A site that combines exposed hydrocarbon with polar groups poses a chemical problem: a binder must cover the oily surface while compensating any charged or hydrogen-bonding group that it takes away from water. The target here, a limonene-1,2-epoxide hydrolase family protein from Nevskia, offered such a site, and the binder was a nanobody. All structures and changes in binding were predicted by computation, and none was checked by experiment.

Target sequence: MTAQQTVEAFIANWPKADRFYPCVREYFTADCLYENIGVSKTTGPEEAIAWFTMMSTQLPFVSIDVDMLAIAAVGDTVLTERIDYLKDKDGNTLLTIPLMGIFKLRDGKICEWRDYFDTTPFKG

Starting nanobody: DVQLQESGGGLVQAGGSLRLSCAASGSLSDYFTVGWWRQAPGKEREFVARILYGGDTELADSVKGRFTISIDSAENTLALQMNRLKPEDTAVYYCFARFLEAYWGQGTQVTVSS

Computed backbone of the complex, before any changes:
């Protein structure tokens, strides 16, 4: 699979509640750097899942719907323009995040993921 | 919803130190950011220091090298160590915690005399 196809396959799991945490383990390298710029940084799949679990305690999302507005690849780097919709168990949208995201791949897995978005609602 | 209560404010001479503490009714680790803002008389509230999820810290340029922010996980308290205080540091200091909404303490007065 190309780098772009791998990222598309990863994100295709997000709308499925039983696939969201498993796909993080499946697609991440053990040392994957996951960053919400200015908000959080994690290393590896278990820290990323802990971050999502923390979020779910106050914002009980179970899945993420994605509008992929643009996607492009340069070698093993994939650039995405997305709107992410965090959904609860009843399908209600809890949060809408327009963002730009960058993914870097190594050996067919994601080793770096950085999302850039308006952080004003997340910072004091 | 978290409730926040500041303590440790007071009157101190220029060059002195104070340690502010903020007690929280819920786990501070459940927030995107926790930190301190301050408001001097007649001025808008201004950023002092914050801790991001995962432990990285940010300080305002005006307090870098003089102030240190920390969390005591065992006591579930946020602290601000303020050294080499200046009259310009005189303000009401507010503790905050933010997920999507911000929660604020009532404030504690710090007065630095020249």
């Amino acid at each position: 699979m190309t780098a772009q196809q791998t990222v598309e396959a990863f994100i295709a799991n997000w709308p499925k509640a039983d696939r969201f945490y498993p796909c993080v383990r499946e697609y991440f390298t053990a040392d994957c750097l996951y960053e919400n710029i200015g908000v959080s940084k994690t290393t590896g799949p278990e820290e990323a899942i802990a971050w999502f679990t923390m979020m779910s305690t106050q914002l009980p999302f179970v899945s993420i719907d994605v509008d992929m507005l643009a996607i492009a690849a340069v070698g093993d780097t994939v650039l995405t323009e997305r709107i992410d919709y965090l959904k609860d168990k009843d399908g209600n949208t809890l949060l809408t995040i327009p963002l730009m995201g960058i993914f870097k791949l190594r050996d067919g897995k994601i080793c770096e993921w950085r999302d850039y978005f308006d952080t004003t609602p997340f910072k004091g | 919803d978290v409730q926040l209560q500041e303590s440790g404010g007071g009157l101190v001479q220029a060059g002195g130190s104070l340690r502010l503490s903020c007690a929280a009714s819920g786990s501070l680790s459940d927030y995107f950011t926790v930190g301190w803002w301050r408001q001097a008389p007649g001025k808008e509230r201004e950023f002092v220091a914050r801790i991001l999820y995962g432990g990285d810290t940010e300080l305002a340029d005006s307090v870098k090298g003089r102030f240190t922010i920390s969390i005591d996980s065992a006591e579930n308290t946020l602290a601000l160590q303020m050294n080499r205080l200046k009259p310009e540091d005189t303000a009401v200091y507010y503790c905050f915690a933010r997920f999507l909404e911000a929660y604020w303490g009532q404030g504690t007065q710090v007065t630095v005399s020249s």

Residues are numbered sequentially along each chain, not by an antibody convention. The target presented a helix bearing Met54, Met55 and Gln58, a strand bearing Val39 and Ser40, and the end of the chain shown, Pro121 to Gly124. The nanobody met these mainly with its three binding loops, CDR1 to CDR3. Each candidate was made from, and compared with, the best design so far, called the current lead. Edited residues always belong to the binder.

The first candidate carried three CDR2 edits: Tyr53 to Met, Gly54 to Leu and Asp56 to Ser. Tyr53 had rested on target Ser40, Trp51 and Met54, Gly54 had no steady partner, and Asp56 had formed a salt bridge with target Lys41. Predicted binding was improved, and this became the current lead. Met53 kept only target Met54, Ser56 had no partner, and Leu54 covered target Gly38, Val39 and Ser40. The new nonpolar contact may have outweighed the lost salt bridge, although no edit could be credited alone.

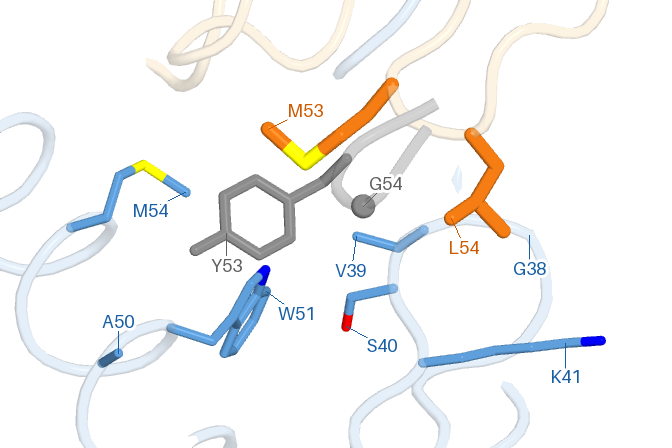
Tyr53 to Met and Gly54 to Leu near target Gly38 to Lys41, Trp51 and Met54, with old side chains gray, new ones orange and target residues blue. Here and below, any dashes link polar atoms that lie close in one sampled model; some don't hold up in repeat predictions, and the text doesn't count them.

In CDR1, Phe32 was changed to Thr. Its ring had lain against target Val39, Thr119, Phe122 and Lys123. The candidate was a far poorer predicted binder and could not be placed reliably on the target. A small polar side chain probably could not span the strand and the chain end as the ring had.

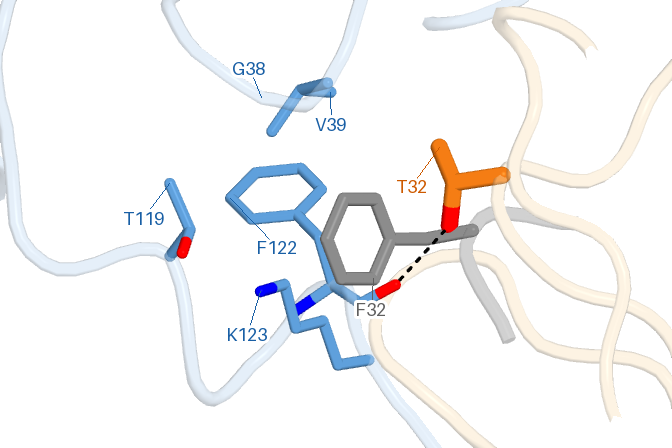
Phe32 to Thr beside target Val39, Thr119, Phe122 and Lys123.

The neighboring Tyr31, which leaned on target Gln58, was edited to Leu. Computed binding went down sharply, and no dependable complex emerged. One lost contact hardly explained so large a change; the flat ring may also have supported the shape of CDR1.

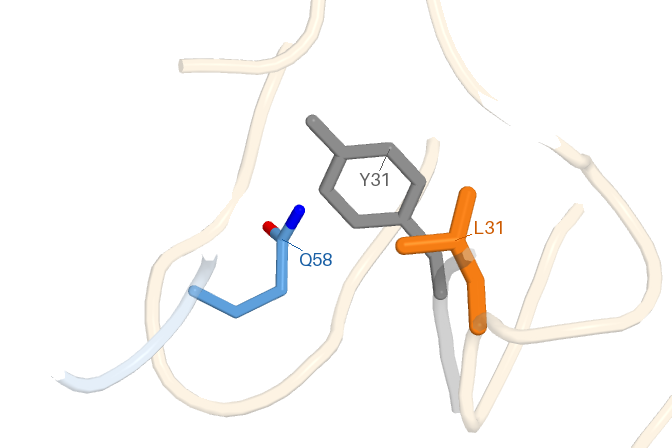
Tyr31 to Leu beside target Gln58.

Asp30 to Asn removed the charge from a CDR1 side chain touching target Met54. Predicted binding was essentially unchanged, and the current lead stayed. Asn30 kept that contact, and binder Phe99 gained one with target Phe122. The charge itself apparently mattered little.

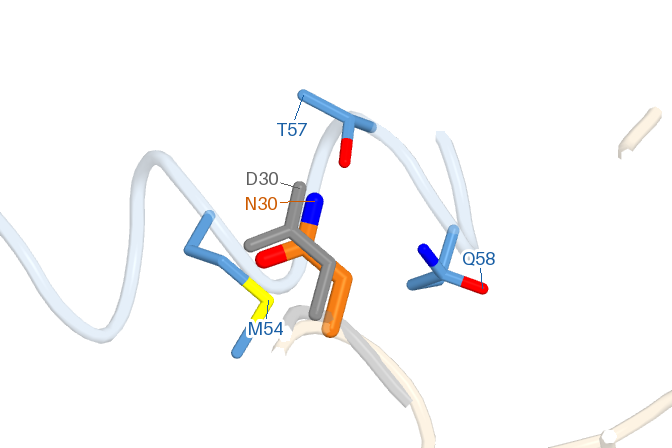
Asp30 to Asn near target Met54, Thr57 and Gln58.

Another candidate combined Glu58 to Gly in CDR2 with Phe96 to Leu and Arg98 to Gln in CDR3. Glu58 had formed a salt bridge with target Lys123, Phe96 had touched target Gly124, and Arg98 had grazed target Pro121, Phe122 and Gly124. Predicted affinity was much lower, with no settled binding position. All three edits disturbed the surroundings of the target's chain end, and their effects could not be separated.

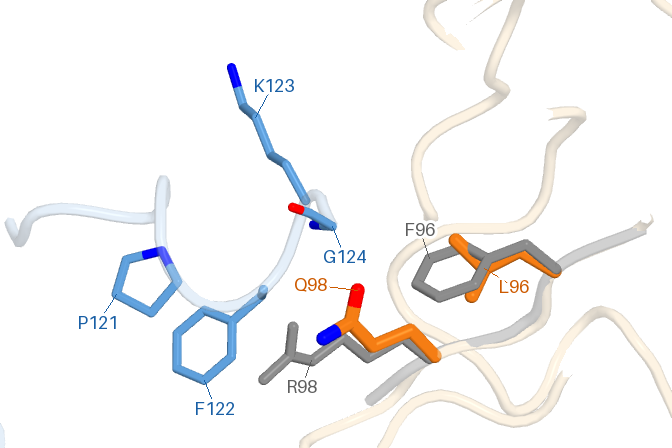
Arg98 to Gln and Phe96 to Leu, superimposed on the earlier design's pose, near target Pro121 to Gly124.

Ala102, a CDR3 residue with no steady target contact, was changed to Lys. The modelled interface improved, and the current lead took on this edit. Lys102 only brushed target Gly124, but binder Arg98 now lay against target Phe122 and hydrogen-bonded to the backbone of target Pro121 and Gly124. The benefit was probably indirect, through better seating of Arg98, though added positive charge near the terminal carboxylate may have helped.

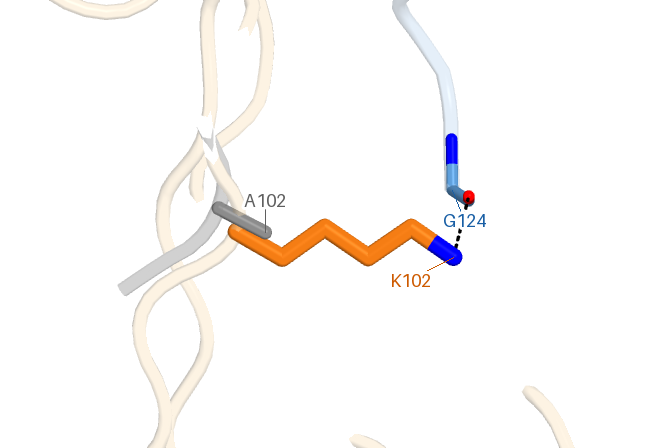
Ala102 to Lys beside target Gly124.

Tyr31, still against target Gln58, was next edited to Arg. Predicted binding was greatly reduced, and the complex became uncertain. Neither an aliphatic side chain nor a long charged one had replaced tyrosine, suggesting a need for its ring, its hydroxyl or both.

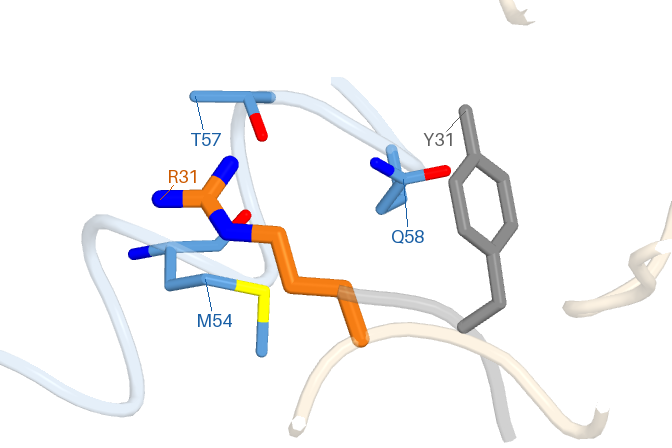
Tyr31 to Arg, superimposed on the earlier design's pose, near target Met54, Thr57 and Gln58.

Asp30 to Arg, Glu58 to Asp and Phe96 to Tyr were tried together. The old residues had met target Met54, Lys123 and Gly124, respectively. The modelled interface deteriorated severely, leaving no trustworthy arrangement. The shorter Asp58 may have failed to reach the lysine, but the bulky Arg30 or the added hydroxyl of Tyr96 could also have been responsible.

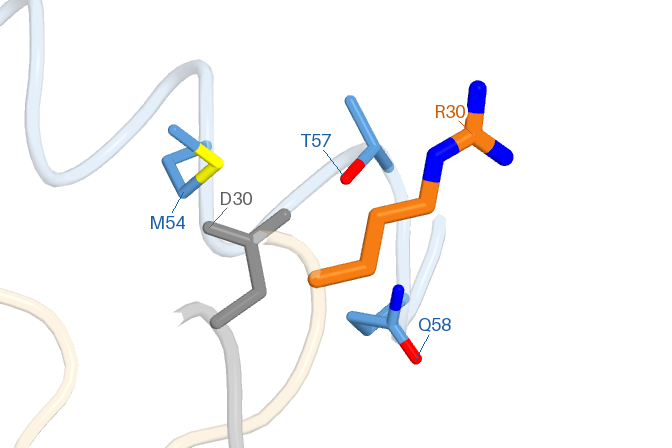
Asp30 to Arg near target Met54, Thr57 and Gln58.

In CDR2, Arg50 was changed to Phe. The arginine had lain along target Lys123 and hydrogen-bonded to its backbone, despite their like charges. Computed binding fell steeply. Phe50 still touched the lysine but could not make that bond. Binder Phe32 also lost target Thr119 and Lys123, and binder Arg98 lost its bond to target Gly124. Arg50 evidently helped organize this region, which seemed worth more than relief from repulsion.

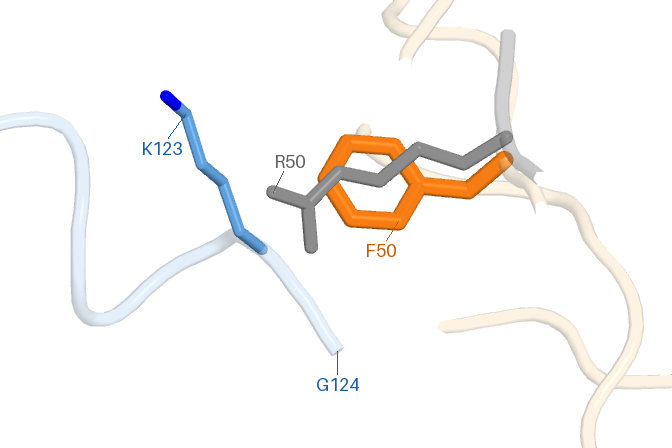
Arg50 to Phe beside target Lys123 and Gly124.

Glu58 to Lys reversed the charge of the binder's salt-bridge partner for target Lys123. This was a much poorer predicted binder, with no reliable docking. Attraction had presumably turned into repulsion, in a spot where binder Arg50 already supplied positive charge.

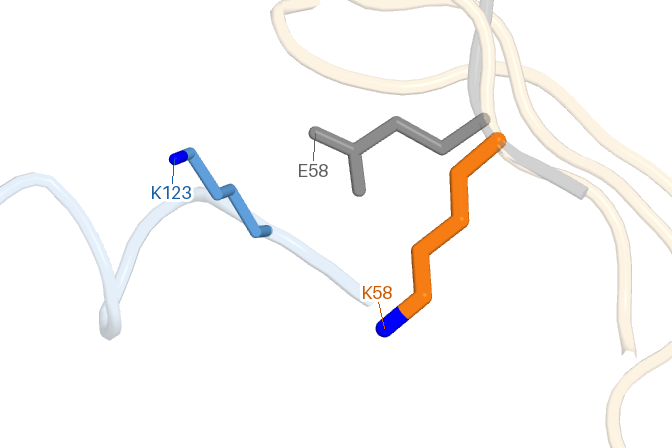
Glu58 to Lys beside target Lys123.

Asp30, still touching target Met54, was edited to Val. Predicted affinity was much higher, and the candidate became the current lead. Val30 settled against target Met55 and Gln58. Binder Met53 gained target Met55 and binder Phe99 gained target Leu59, while binder Phe32 and Leu100 lost target Lys123 and Phe122, respectively. Since neutral Asn had made no difference, the likely advantage was a compact nonpolar side chain against the methionine-bearing helix.

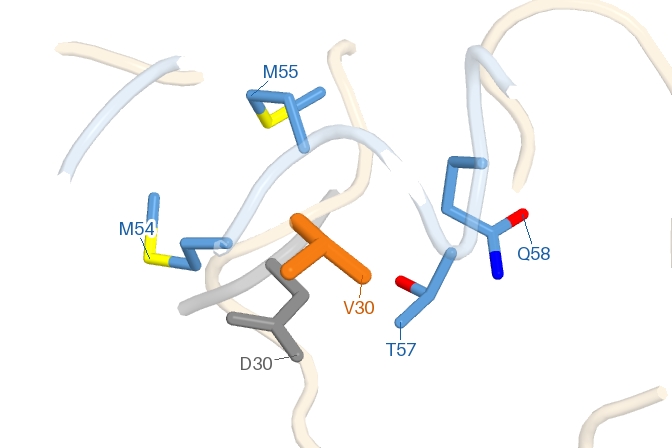
Asp30 to Val near target Met54, Met55, Thr57 and Gln58.

Ser29 to Ala in CDR1 was combined with Leu52 to Val and Leu54 to Trp in CDR2. Ser29 had skimmed target Met54, Leu52 had touched target Lys123, and Leu54 had covered target Gly38 and Val39. Predicted binding was strongly reduced. Val52 and Trp54 kept those partners, while Ala29 had none. Binder Val30 and Met53 lost target Met55, and binder Phe99 lost target Val39. The large indole may have shifted the binder, but it was not tested alone.

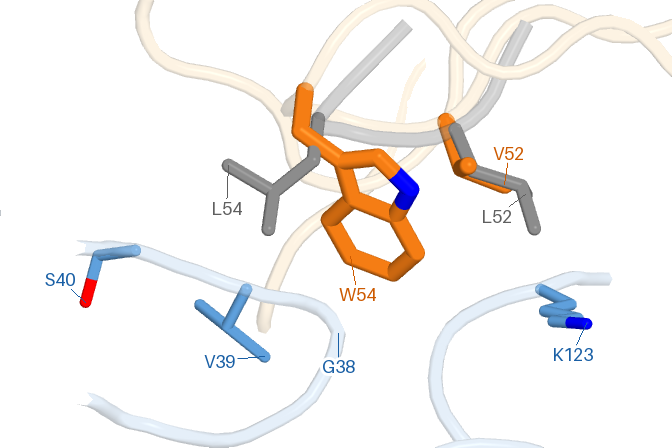
Leu54 to Trp and Leu52 to Val near target Gly38, Val39, Ser40 and Lys123.

Arg50 to Lys kept the positive charge of the residue bonded to the backbone of target Lys123. Computed binding dropped a long way, and the binder's position became doubtful. Taken with the Phe result, this suggested a need for the reach and hydrogen-bonding geometry of the guanidinium group.

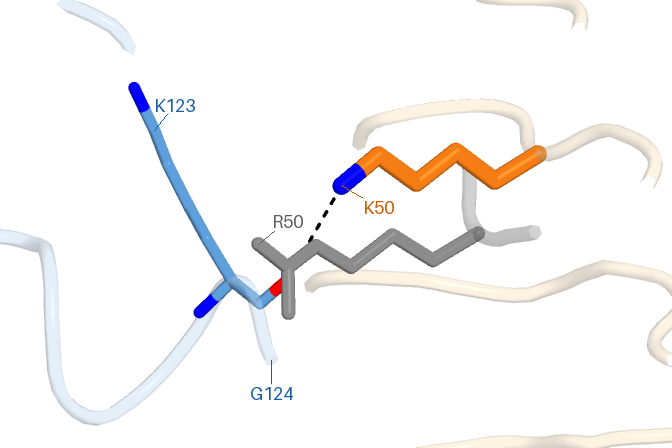
Arg50 to Lys beside target Lys123 and Gly124.

The next edits were Phe32 to Trp, Arg50 to Gln and Met53 to Phe. Phe32 had contacted target Val39, Thr119 and Phe122, Arg50 had held target Lys123, and Met53 had touched target Val39 and Met55. Predicted affinity was far lower, and no credible complex formed. Losing Arg50 might have sufficed, although two larger rings could also have crowded the target's Val39.

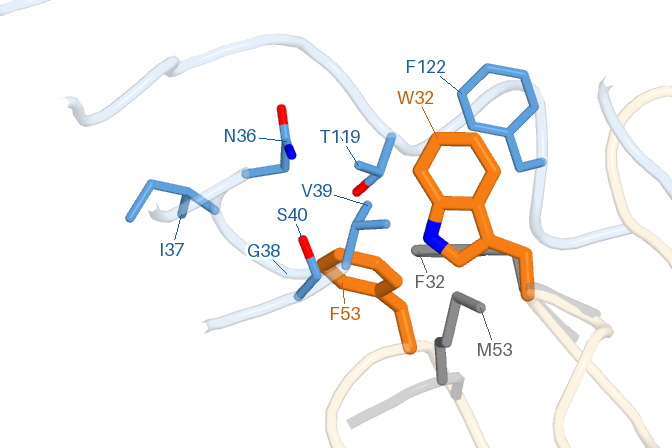
Phe32 to Trp and Met53 to Phe, superimposed on the earlier design's pose, near target Val39, Thr119 and Phe122.

Leu54, lying over target Gly38 and Val39, was changed to Met. Computed binding held about level, so the current lead kept Leu. The methionine made the same contacts and also reached target Ser40. This position seemed to accept either medium-sized nonpolar side chain.

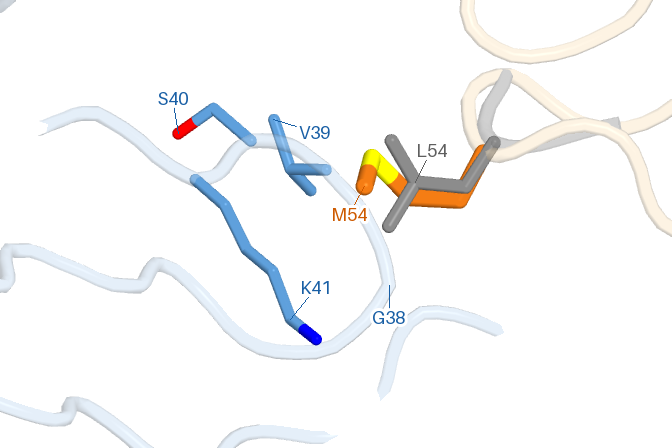
Leu54 to Met near target Gly38 to Lys41.

Phe32 to Met was joined by two CDR3 edits, Leu100 to Pro and Tyr103 to Phe. Phe32 had bridged target Val39, Thr119 and Phe122, Leu100 had met target Leu59 and Leu95, and Tyr103 had lightly touched target Gln58. The modelled interface deteriorated greatly, and its geometry was unresolved. Loss of the ring at position 32 and a proline constraining CDR3 were both plausible causes.

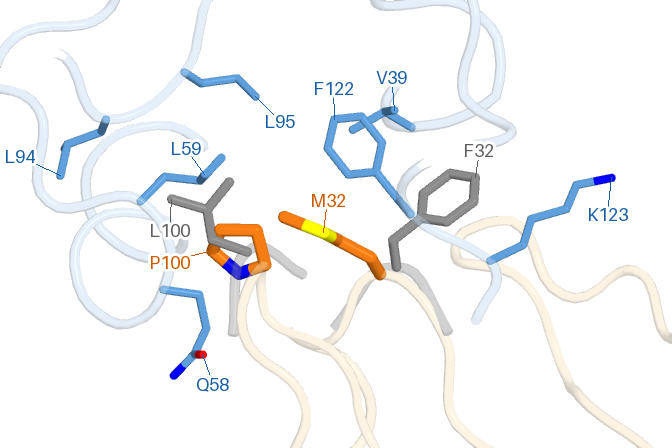
Phe32 to Met and Leu100 to Pro, superimposed on the earlier design's pose, near target Val39, Leu59, Leu95 and Phe122.

A further candidate carried Phe32 to Ile, Thr33 to Lys and Leu54 to Ala. Phe32 and Leu54 had shared target Val39, while Thr33 in CDR1 had touched target Lys123 and hydrogen-bonded to the backbone of target Phe122. It was a far poorer predicted binder, without a secure placement. Less nonpolar cover and another positive charge near the target's lysine may each have contributed.

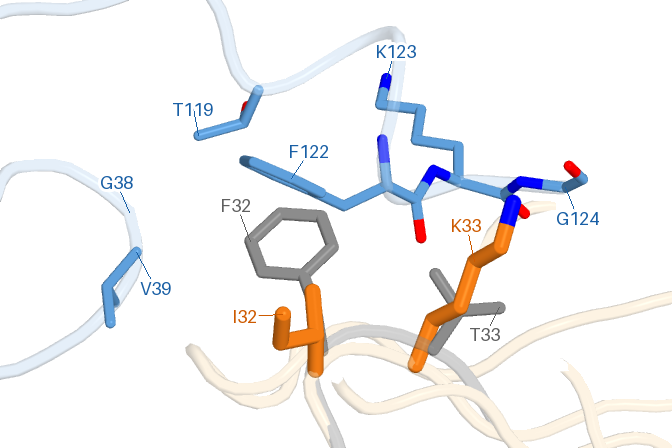
Phe32 to Ile and Thr33 to Lys, superimposed on the earlier design's pose, near target Val39, Phe122 and Lys123.

Arg98 to Pro altered the residue that lay against target Phe122 and bonded to the backbone of target Pro121 and Gly124. Computed binding went down heavily, and no convincing complex remained. Proline cannot donate hydrogen bonds and may also have distorted CDR3.

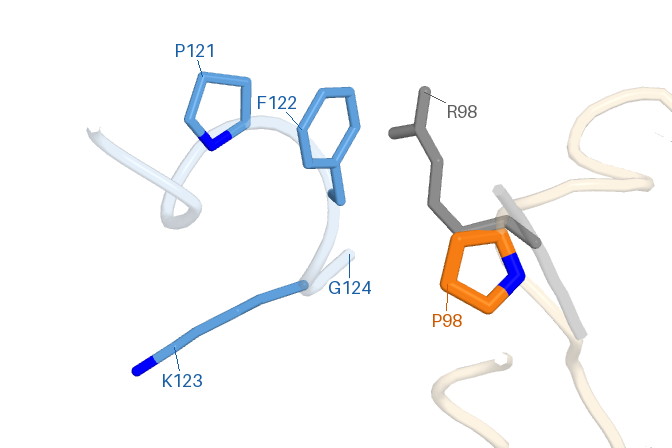
Arg98 to Pro, superimposed on the earlier design's pose, near target Pro121 to Gly124.

Phe32 to Tyr, Phe96 to Thr and Arg98 to Ser were made together. Phe32 had touched target Val39, Thr119 and Phe122, Phe96 had touched target Gly124, and Arg98 had gripped the target's terminal backbone. Predicted binding was much reduced. Tyr32 kept its partners, added target Lys123 and hydrogen-bonded to target Thr119. Ser98 bonded to the backbone of target Phe122 and Gly124, and binder Lys102 pressed against the latter. However, Thr96 and framework Trp37 lost target Gly124, and binder Thr33 and Arg50 lost their bonds to the target backbone. The new contacts apparently did not repay these losses.

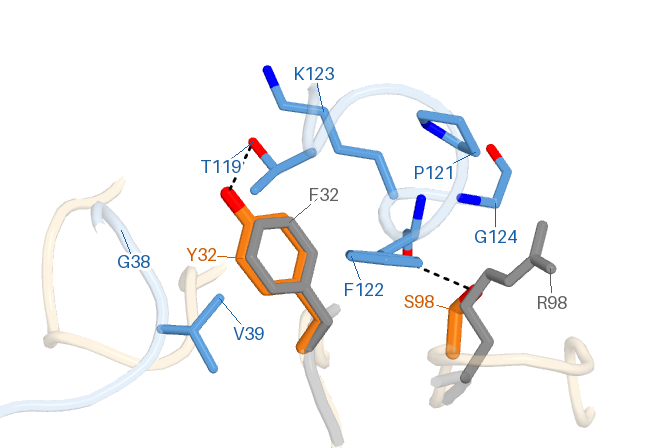
Phe32 to Tyr and Arg98 to Ser near target Val39, Thr119 and Pro121 to Gly124.

The best design overall was the Asp30 to Val candidate, which also carried Tyr53 to Met, Gly54 to Leu, Asp56 to Ser and Ala102 to Lys. It was a far better predicted binder than the starting nanobody, and its interface was modelled with confidence.

Final nanobody: DVQLQESGGGLVQAGGSLRLSCAASGSLSVYFTVGWWRQAPGKEREFVARILMLGSTELADSVKGRFTISIDSAENTLALQMNRLKPEDTAVYYCFARFLEKYWGQGTQVTVSS

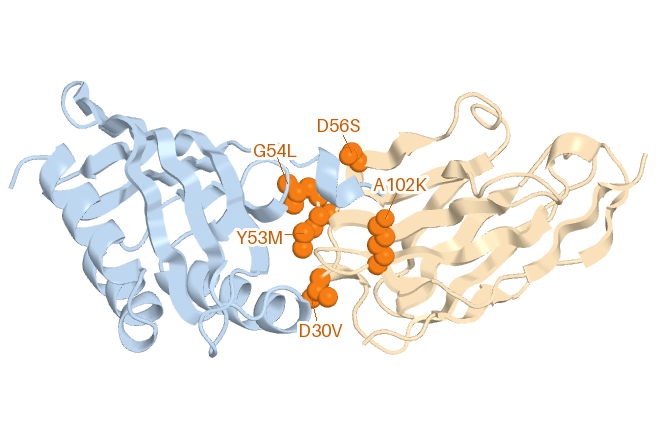
The final complex, with the target pale blue, the binder pale orange and side chains that differ from the start shown as orange spheres.

For this target, the predictions favored nonpolar cover over the helix and strand. Compact Val30 suited target Met55, Tyr31 met target Gln58, and the ring of Phe32 linked target Val39 to Phe122. Met53 and either Leu or Met at binder position 54 covered the strand, while Phe99 and Leu100 met the surface around target Leu59.

At the target's chain end, the predictions favored specific polar partners: Thr33, Arg50 and Arg98 for the backbone, acidic Glu58 for target Lys123, and Lys102 nearby. Binder Trp37 and Phe96 lay against target Gly124. The clearest edits to avoid were Leu or Arg at binder position 31, Thr at 32, Phe or even Lys at 50, Lys at 58 and Pro at 98.